Interface edits in a minibinder against flavodoxin

Flavodoxin is a small electron-transfer protein that carries a flavin cofactor. The site addressed here is formed by several loops and the adjoining strands and helices, where threonines and aromatic side chains lie among acidic residues.

Target sequence: MAKVILIYGSTTGNTEALAEAVASGLNEGGAEVTVKNVVDASVNELADYDSVVLGCSTWGEGELQDDFIDFYEEMPSISLTGKNAAVFGPGDSELYPDTFCRAVEILENRLKECGAEIIIESLKVDGDVEPAMGDAEAWGLKIAESL

Starting binder, 71 residues: SREKRFLRYAREAYRIMNFILEKSEDPEKAKEVVEEALKMIEKARKSKKWKEDFKNIFLYPESFGVVKLPF

Folding the sequences together gives this model.
């Protein structure tokens, strides 16, 4: 049974809702999932998992959600060689036309820099998350089936 | 710093308010929502729970259906 940690940064709950749907899909696929808000997570615990899934909304001029910043800055202190990874996040192409889901790209690049293998195209949700909950669950299931 | 982090939240709130004023189909409602959000930001400036206050500031416009946020 693959051990997966899912870490999310959420301000108003939308990224958290997506994270729950992704976790449900991972569980359906037989993965052992630990879900944490990034404020409760440490980069050092990533070593305990086979796979790392990150979820983050995009702020302002293409920045990480605020709570994710410290975690991101600490990530270079660890190695994720031999581990699988995936990234998801909500965005809004009308509100952030030039920076749509940039946080997802930032985290994906950092995971690669740490040595992780990105195993699936990132999940980028444009606008209202409610209609995308089924897609998020299917995305999580697809991750688990790849492990 | 606290001030640097506060400014990030405030700038994000101002971006959202500008979007609401620019795109709203009900400009009088949009102005009311924005004016109240501005008061909430000023109160948050003095609050030791200002991050929680900003969660409510971001949710306030959504509760009136003038914007949906991806946060």
């Amino acid at each position: 049974m693959a051990k997966v940690i899912l870490i999310y940064g959420s301000t108003t709950g939308n990224t958290e809702a997506l994270a729950e749907a992704v976790a449900s899909g991972l569980n359906e696929g037989g993965a052992e999932v630990t879900v944490k808000n990034v404020v409760d997570a440490s980069v050092n615990e990533l070593a305990d998992y086979d796979s790392v899934v990150l979820g983050c909304s995009t702020w302002g001029e293409g920045e990480l959600q605020d709570d994710f910043i410290d975690f991101y800055e600490e990530m270079p202190s660890i190695s994720l060689t031999g581990k699988n990874a995936a990234v998801f996040g909500p965005g809004d192409s009308e509100l952030y036309p030039d920076t749509f889901c940039r946080a997802v790209e930032i985290l994906e690049n950092r995971l690669k820099e740490c040595g992780a293998e990105i195993i699936i195209e990132s999940l980028k949700v444009d606008g209202d998350v409610e209609p995308a909950m089924g897609d998020a669950e299917a995305w999580g299931l697809k991750i688990a089936e790849s492990l | 710093s606290r001030e640097k982090r506060f400014l990030r939240y405030a700038r994000e709130a101002y971006r959202i308010m500008n979007f609401i004023l620019e795109k709203s189909e009900d400009p009088e409602k949009a102005k009311e929502v924005v004016e109240e959000a501005l008061k909430m930001i000023e109160k948050a400036r003095k609050s030791k729970k200002w991050k929680e206050d900003f969660k409510n500031i971001f949710l306030y416009p959504e509760s009136f259906g003038v914007v949906k946020l991806p946060f």

All structures are computed rather than measured, so every effect on binding should be read as a prediction.

In the starting model, binder helix 1 runs past target Asp66, Trp59 and Tyr96. Helix 3 reaches target Thr11 and Thr12, and the binder's C-terminal loop lies against those threonines and target Asn14, Pro90 and Asp128. Each mutant is built from and compared with the current lead, initially the starting design.

(1) The mutant p.Glu12Lys + p.Arg15Ser is predicted to be strongly deleterious. In helix 1, binder Glu12 rests against target Trp59 and hydrogen-bonds to target Tyr96 and the Gly60 backbone, both of which binder Arg15 also touches. The mutant cannot be placed reliably on the target. Lysine cannot accept hydrogen bonds as glutamate does, which may matter, although either edit could be responsible.

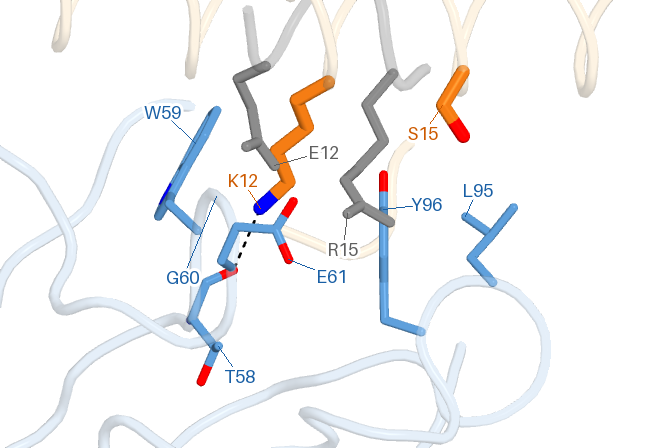
Binder p.Glu12Lys + p.Arg15Ser near target Trp59, Gly60 and Tyr96, with old side chains gray, new ones orange and target residues blue. Here and below, any dashes link polar atoms that lie close in one sampled model; the text follows the consensus of the predictions, so the two can differ.

(2) In helix 3, p.Lys51Leu + p.Leu59Phe is predicted to be highly deleterious. Binder Lys51 originally forms a salt bridge with target Asp66, and binder Leu59 touches target Thr12. No dependable complex emerges after the edits, so the lost charge and the bulkier ring are both only possible causes.

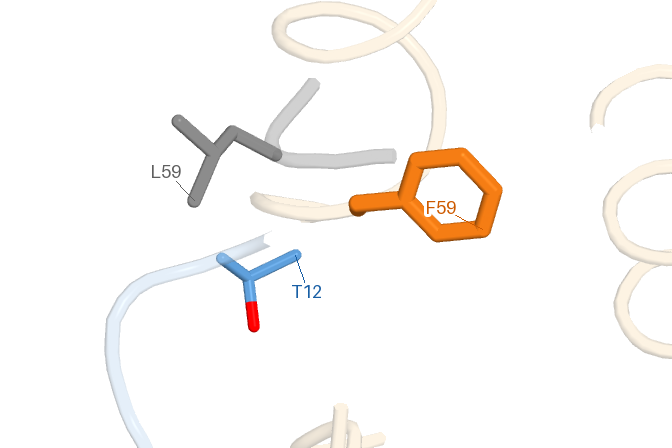
Binder p.Leu59Phe beside target Thr12.

(3) For p.Glu12Pro + p.Phe19Lys, the predicted effect is severely deleterious. The edits remove binder Glu12's carboxylate and the ring that binder Phe19 lays against target Glu94 and Leu95, leaving the binding mode uncertain. Proline, which lacks a backbone NH, may also distort helix 1.

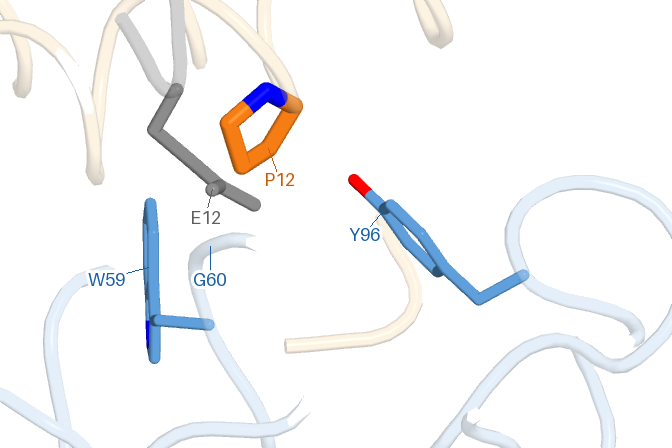
Binder p.Glu12Pro with target Trp59, Gly60 and Tyr96.

(4) Combining p.Glu12Leu + p.Arg15Ser is predicted to be strongly deleterious. Leucine could in principle suit the rings of target Trp59 and Tyr96, but it cannot reproduce glutamate's hydrogen bonds, and no reliable placement results. Because mutant 1 shares the serine edit, that change remains a possible cause too.

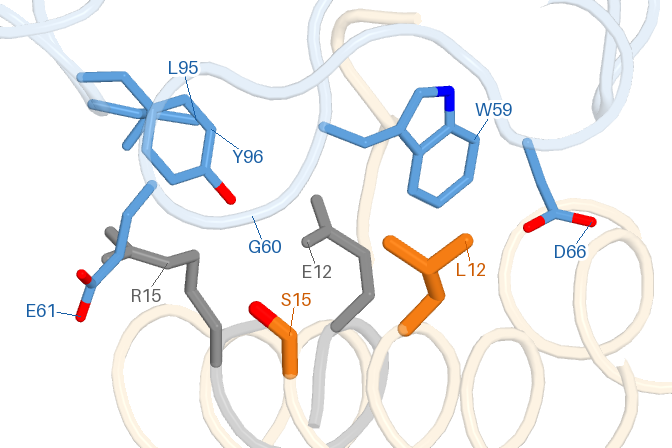
Binder p.Glu12Leu + p.Arg15Ser near target Trp59, Gly60, Glu61 and Tyr96.

(5) The pair p.Arg5His + p.Phe71Leu is predicted to be beneficial and becomes the current lead. In helix 1, binder Arg5's salt bridges to target Asp66 and Asp70 give way to a histidine that touches and hydrogen-bonds to Asp66. At the binder's C terminus, leucine keeps phenylalanine's contact with target Trp59 but not its packing against Thr11 and Thr12. Its backbone stays bonded to target Thr11 and exchanges Ser10 and Thr15 for Thr12 and Ser57. A smaller side chain may let the terminus settle better, but neither edit is tested alone.

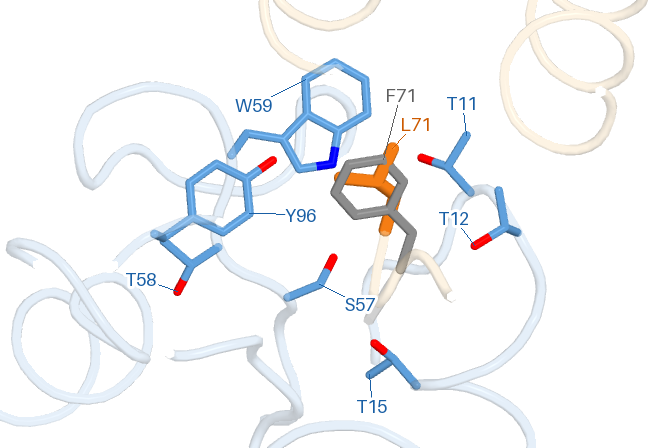
Binder p.Phe71Leu among target Thr11, Thr12, Ser57 and Trp59.

(6) On its own, p.Glu12Arg is predicted to be strongly deleterious. A long cation replaces the carboxylate bonded to target Gly60 and Tyr96, and the complex becomes poorly defined. Although the target is acidic overall, this spot appears to call for a hydrogen-bond acceptor.

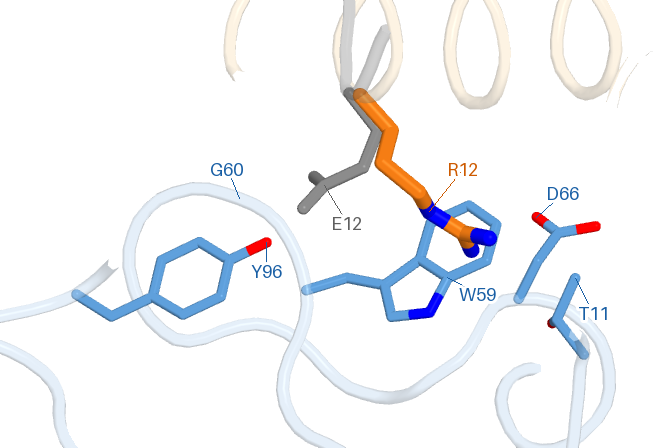
Binder p.Glu12Arg, overlaid on the earlier pose, with target Trp59, Gly60 and Tyr96.

(7) A large deleterious effect is predicted for p.Tyr9Ile + p.Leu71Asn. In the current lead, binder Tyr9 in helix 1 lies against target Trp59 and Asp66, and binder Leu71 meets the same tryptophan. The new contacts cannot be assigned with confidence, but either edit might leave that ring less well covered.

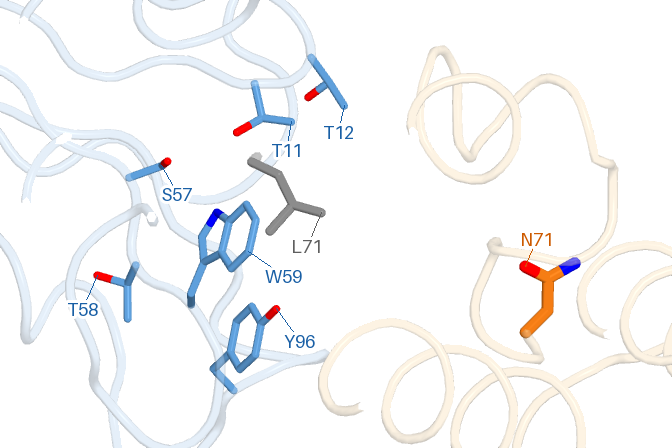
Binder p.Leu71Asn, overlaid on the earlier pose, near target Thr11, Thr12 and Trp59.

(8) The mutant p.Glu12Gln + p.Phe58Arg is predicted to be highly deleterious. Glutamine keeps binder Glu12's shape without its charge, while arginine puts a charge where binder Phe58, in helix 3, covers target Thr11, Thr12 and Trp59. No trustworthy arrangement is found, and the pairing leaves open whether glutamine alone would be tolerated.

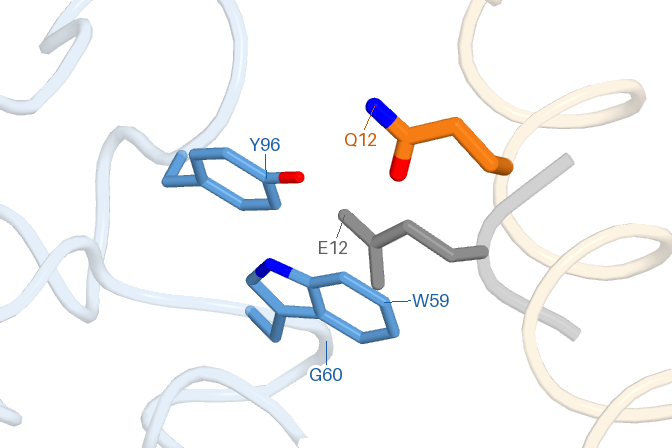
Binder p.Glu12Gln, superposed on the earlier pose, with target Trp59, Gly60 and Tyr96.

(9) With p.His5Lys + p.Glu12Pro, the prediction is severely deleterious. The contacts of binder His5 with target Asp66, and of binder Glu12 with target Gly60 and Tyr96, have no reliably modeled replacements. Lysine should be compatible with a nearby aspartate, so the proline, shared with mutant 3, is the likelier cause.

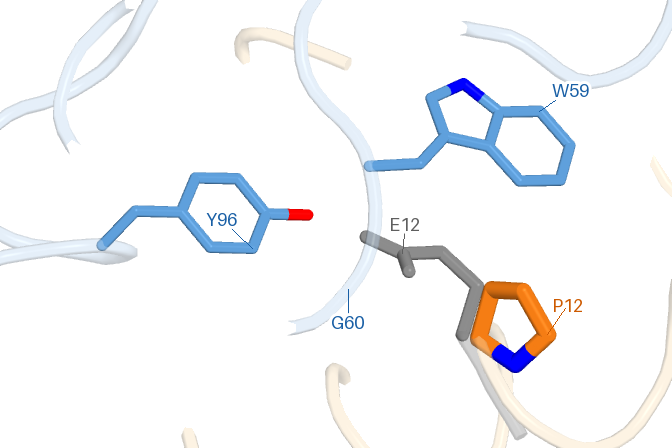
Binder p.Glu12Pro, superposed on the earlier pose, beside target Trp59, Gly60 and Tyr96.

(10) Introducing p.Tyr9Gln + p.Lys68Phe is predicted to be strongly deleterious. The binder gives up an aromatic ring against target Trp59 and, in its terminal loop, the lysine that forms a salt bridge with target Asp128. Either loss could explain why its position on the target becomes uncertain.

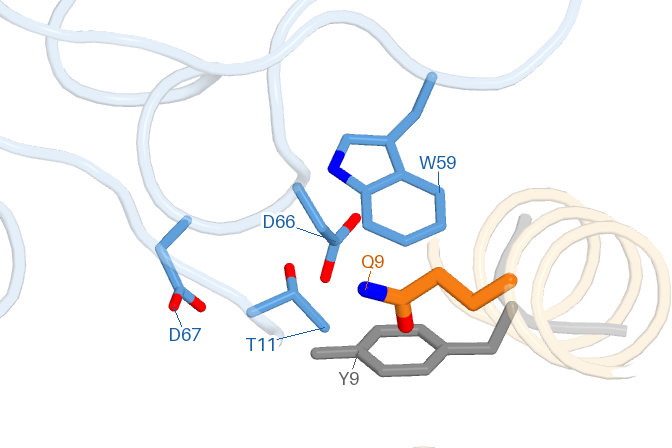
Binder p.Tyr9Gln near target Trp59, Asp66 and Asp67.

(11) The edits p.Arg15Asn + p.Pro70Val are predicted to be beneficial, and both join the current lead. Binder Arg15 by this stage touches target Gly60 and Tyr96, pairs with Glu61 and bonds to the Leu95 backbone. The shorter asparagine instead concentrates on target Tyr96, touching it and forming a hydrogen bond, while binder Glu12 regains packing against that ring. Binder Val70 retains proline's contacts with target Pro90 and Gly91 and trades Asp92 for Asn14 and Gly127. A closer fit at either location could account for the gain.

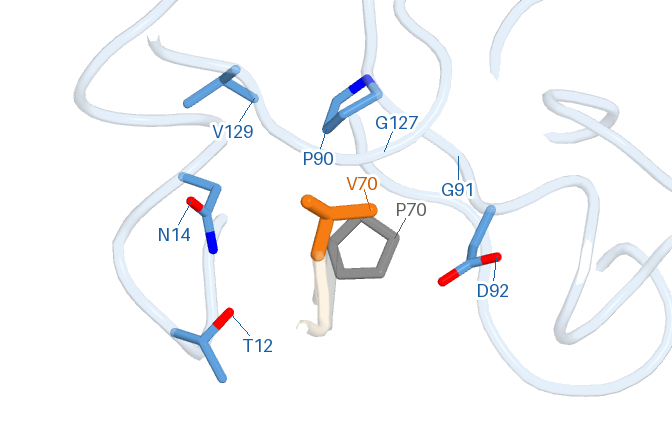
Binder p.Pro70Val among target Asn14, Pro90, Gly91, Asp92 and Gly127.

(12) For p.His5Tyr + p.Leu71Ser, the outcome is predicted to be highly deleterious. Tyrosine enlarges the side chain facing target Asp66, serine removes nonpolar bulk beside target Trp59, and no convincing complex is obtained. Together with mutant 7, this suggests that binder position 71 needs a hydrophobic side chain even though its hydrogen bonds use the backbone, but both mutants carry a second edit.

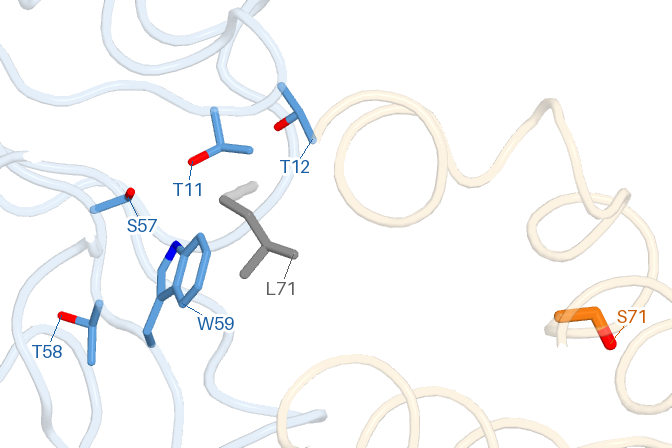
Binder p.Leu71Ser, overlaid on the earlier pose, with target Thr11, Ser57 and Trp59.

(13) The single edit p.Pro61Leu is predicted to be strongly beneficial and is carried forward. Neither residue at this helix 3 position makes persistent contact with the target. Elsewhere, binder Phe58 loses contact with target Trp59, binder Leu59 leaves target Thr12, and the binder Leu71 backbone loses a hydrogen bond to Trp59. These contacts do not explain the gain. Replacing proline may stabilize the helix or reposition the loop that follows it.

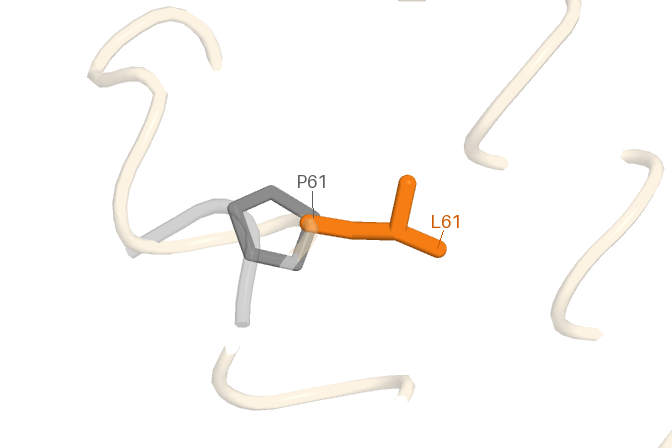
Binder p.Pro61Leu, with no target residue near enough to draw.

(14) The combination p.Arg8Lys + p.Glu12Asp is predicted to be strongly deleterious. In helix 1, binder Arg8 pairs with target Asp66 and touches Ile69, whereas lysine turns to target Glu63. Binder Asp12 keeps the hydrogen bonds and the contact with target Trp59 but no longer nestles against Tyr96. Binder His5 also loses packing against target Asp66. Regained contacts from binder Tyr9, Phe58 and Leu59 apparently do not compensate. Both edits preserve charge, so side-chain reach or shape probably matters at one or both positions.

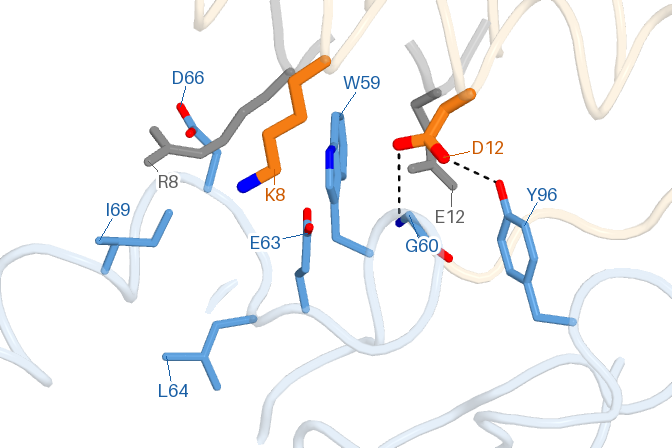
Binder p.Arg8Lys + p.Glu12Asp with target Trp59, Gly60, Glu63, Asp66 and Tyr96.

(15) In the terminal loop, p.Leu69Trp is predicted to be deleterious. The backbone hydrogen bond to target Asn14 persists, and binder Leu59 regains contact with target Thr12. The contacts offer no clear cause, though the large indole may be harder for the loop to accommodate.

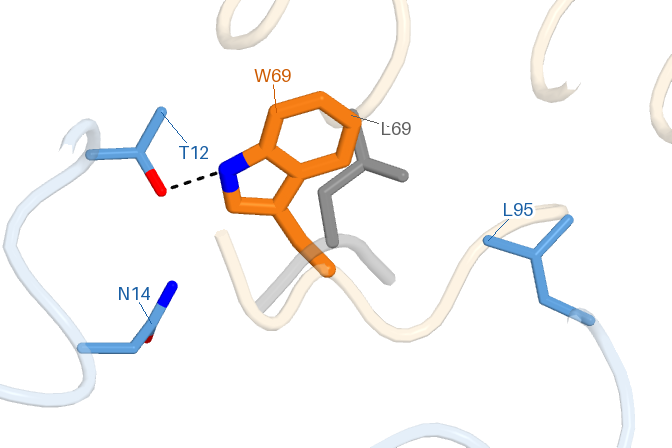
Binder p.Leu69Trp near target Thr12, Asn14 and Leu95.

(16) The charge reversal p.Glu22Lys is predicted to be essentially neutral and is not retained. Neither side chain at this helix 1 position engages the target consistently, although binder Arg8 gains contact with target Glu63. Positive charge added here seems to offer little.

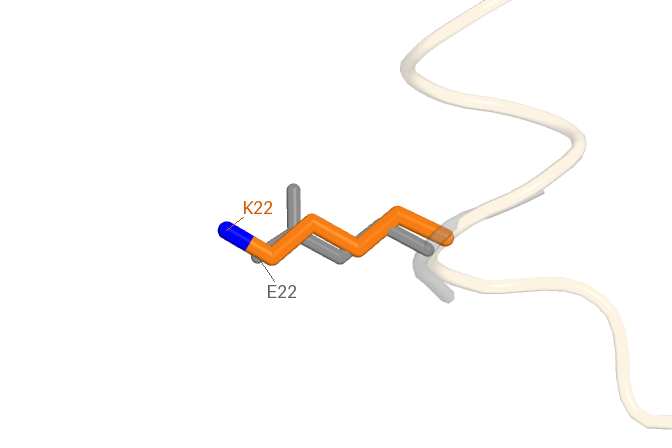
Binder p.Glu22Lys, with no target residue close enough to show.

The best design is mutant 13, which carries p.Arg5His + p.Arg15Asn + p.Pro61Leu + p.Pro70Val + p.Phe71Leu. It is predicted to be far better than the starting design, and its interface is modeled with confidence.

Final binder sequence: SREKHFLRYAREAYNIMNFILEKSEDPEKAKEVVEEALKMIEKARKSKKWKEDFKNIFLYLESFGVVKLVL

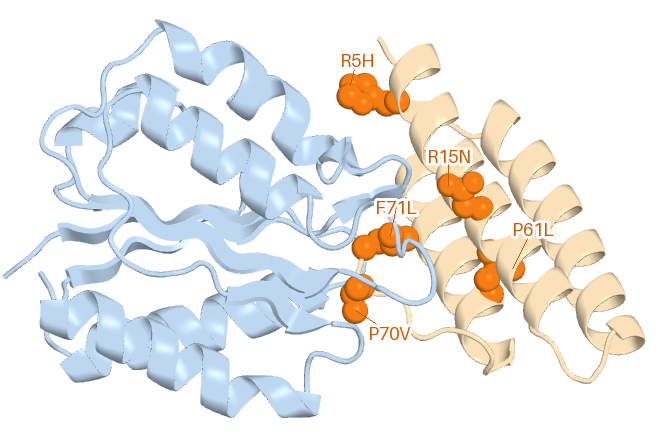
The whole final complex, with the target pale blue, the binder pale orange and side chains that differ from the start as orange spheres.

On binder helix 1, the predictions favor glutamate at position 12, bonded to target Gly60 and Tyr96. Every mutant replacing it fares far worse, although only arginine is tested alone. Around it, the preferred binder presents His5 and Arg8 to target Asp66, an aromatic Tyr9 to target Trp59, a compact polar Asn15 to target Tyr96, and Phe19 to target Glu94 and Leu95.

Toward the binder's C terminus, the predictions favor leucine over proline at position 61, away from the interface. Paired edits give more tentative support to aromatic Phe58 against the target threonines, cationic Lys68 facing target Asp128, small nonpolar Val70 beside target Pro90, and hydrophobic Leu71 against target Trp59. They argue against proline within these helices, small polar side chains at binder position 71 and tryptophan at 69. Positive charge appears useful where it meets a particular target carboxylate, and should not displace the binder's Glu12 merely because flavodoxin is acidic.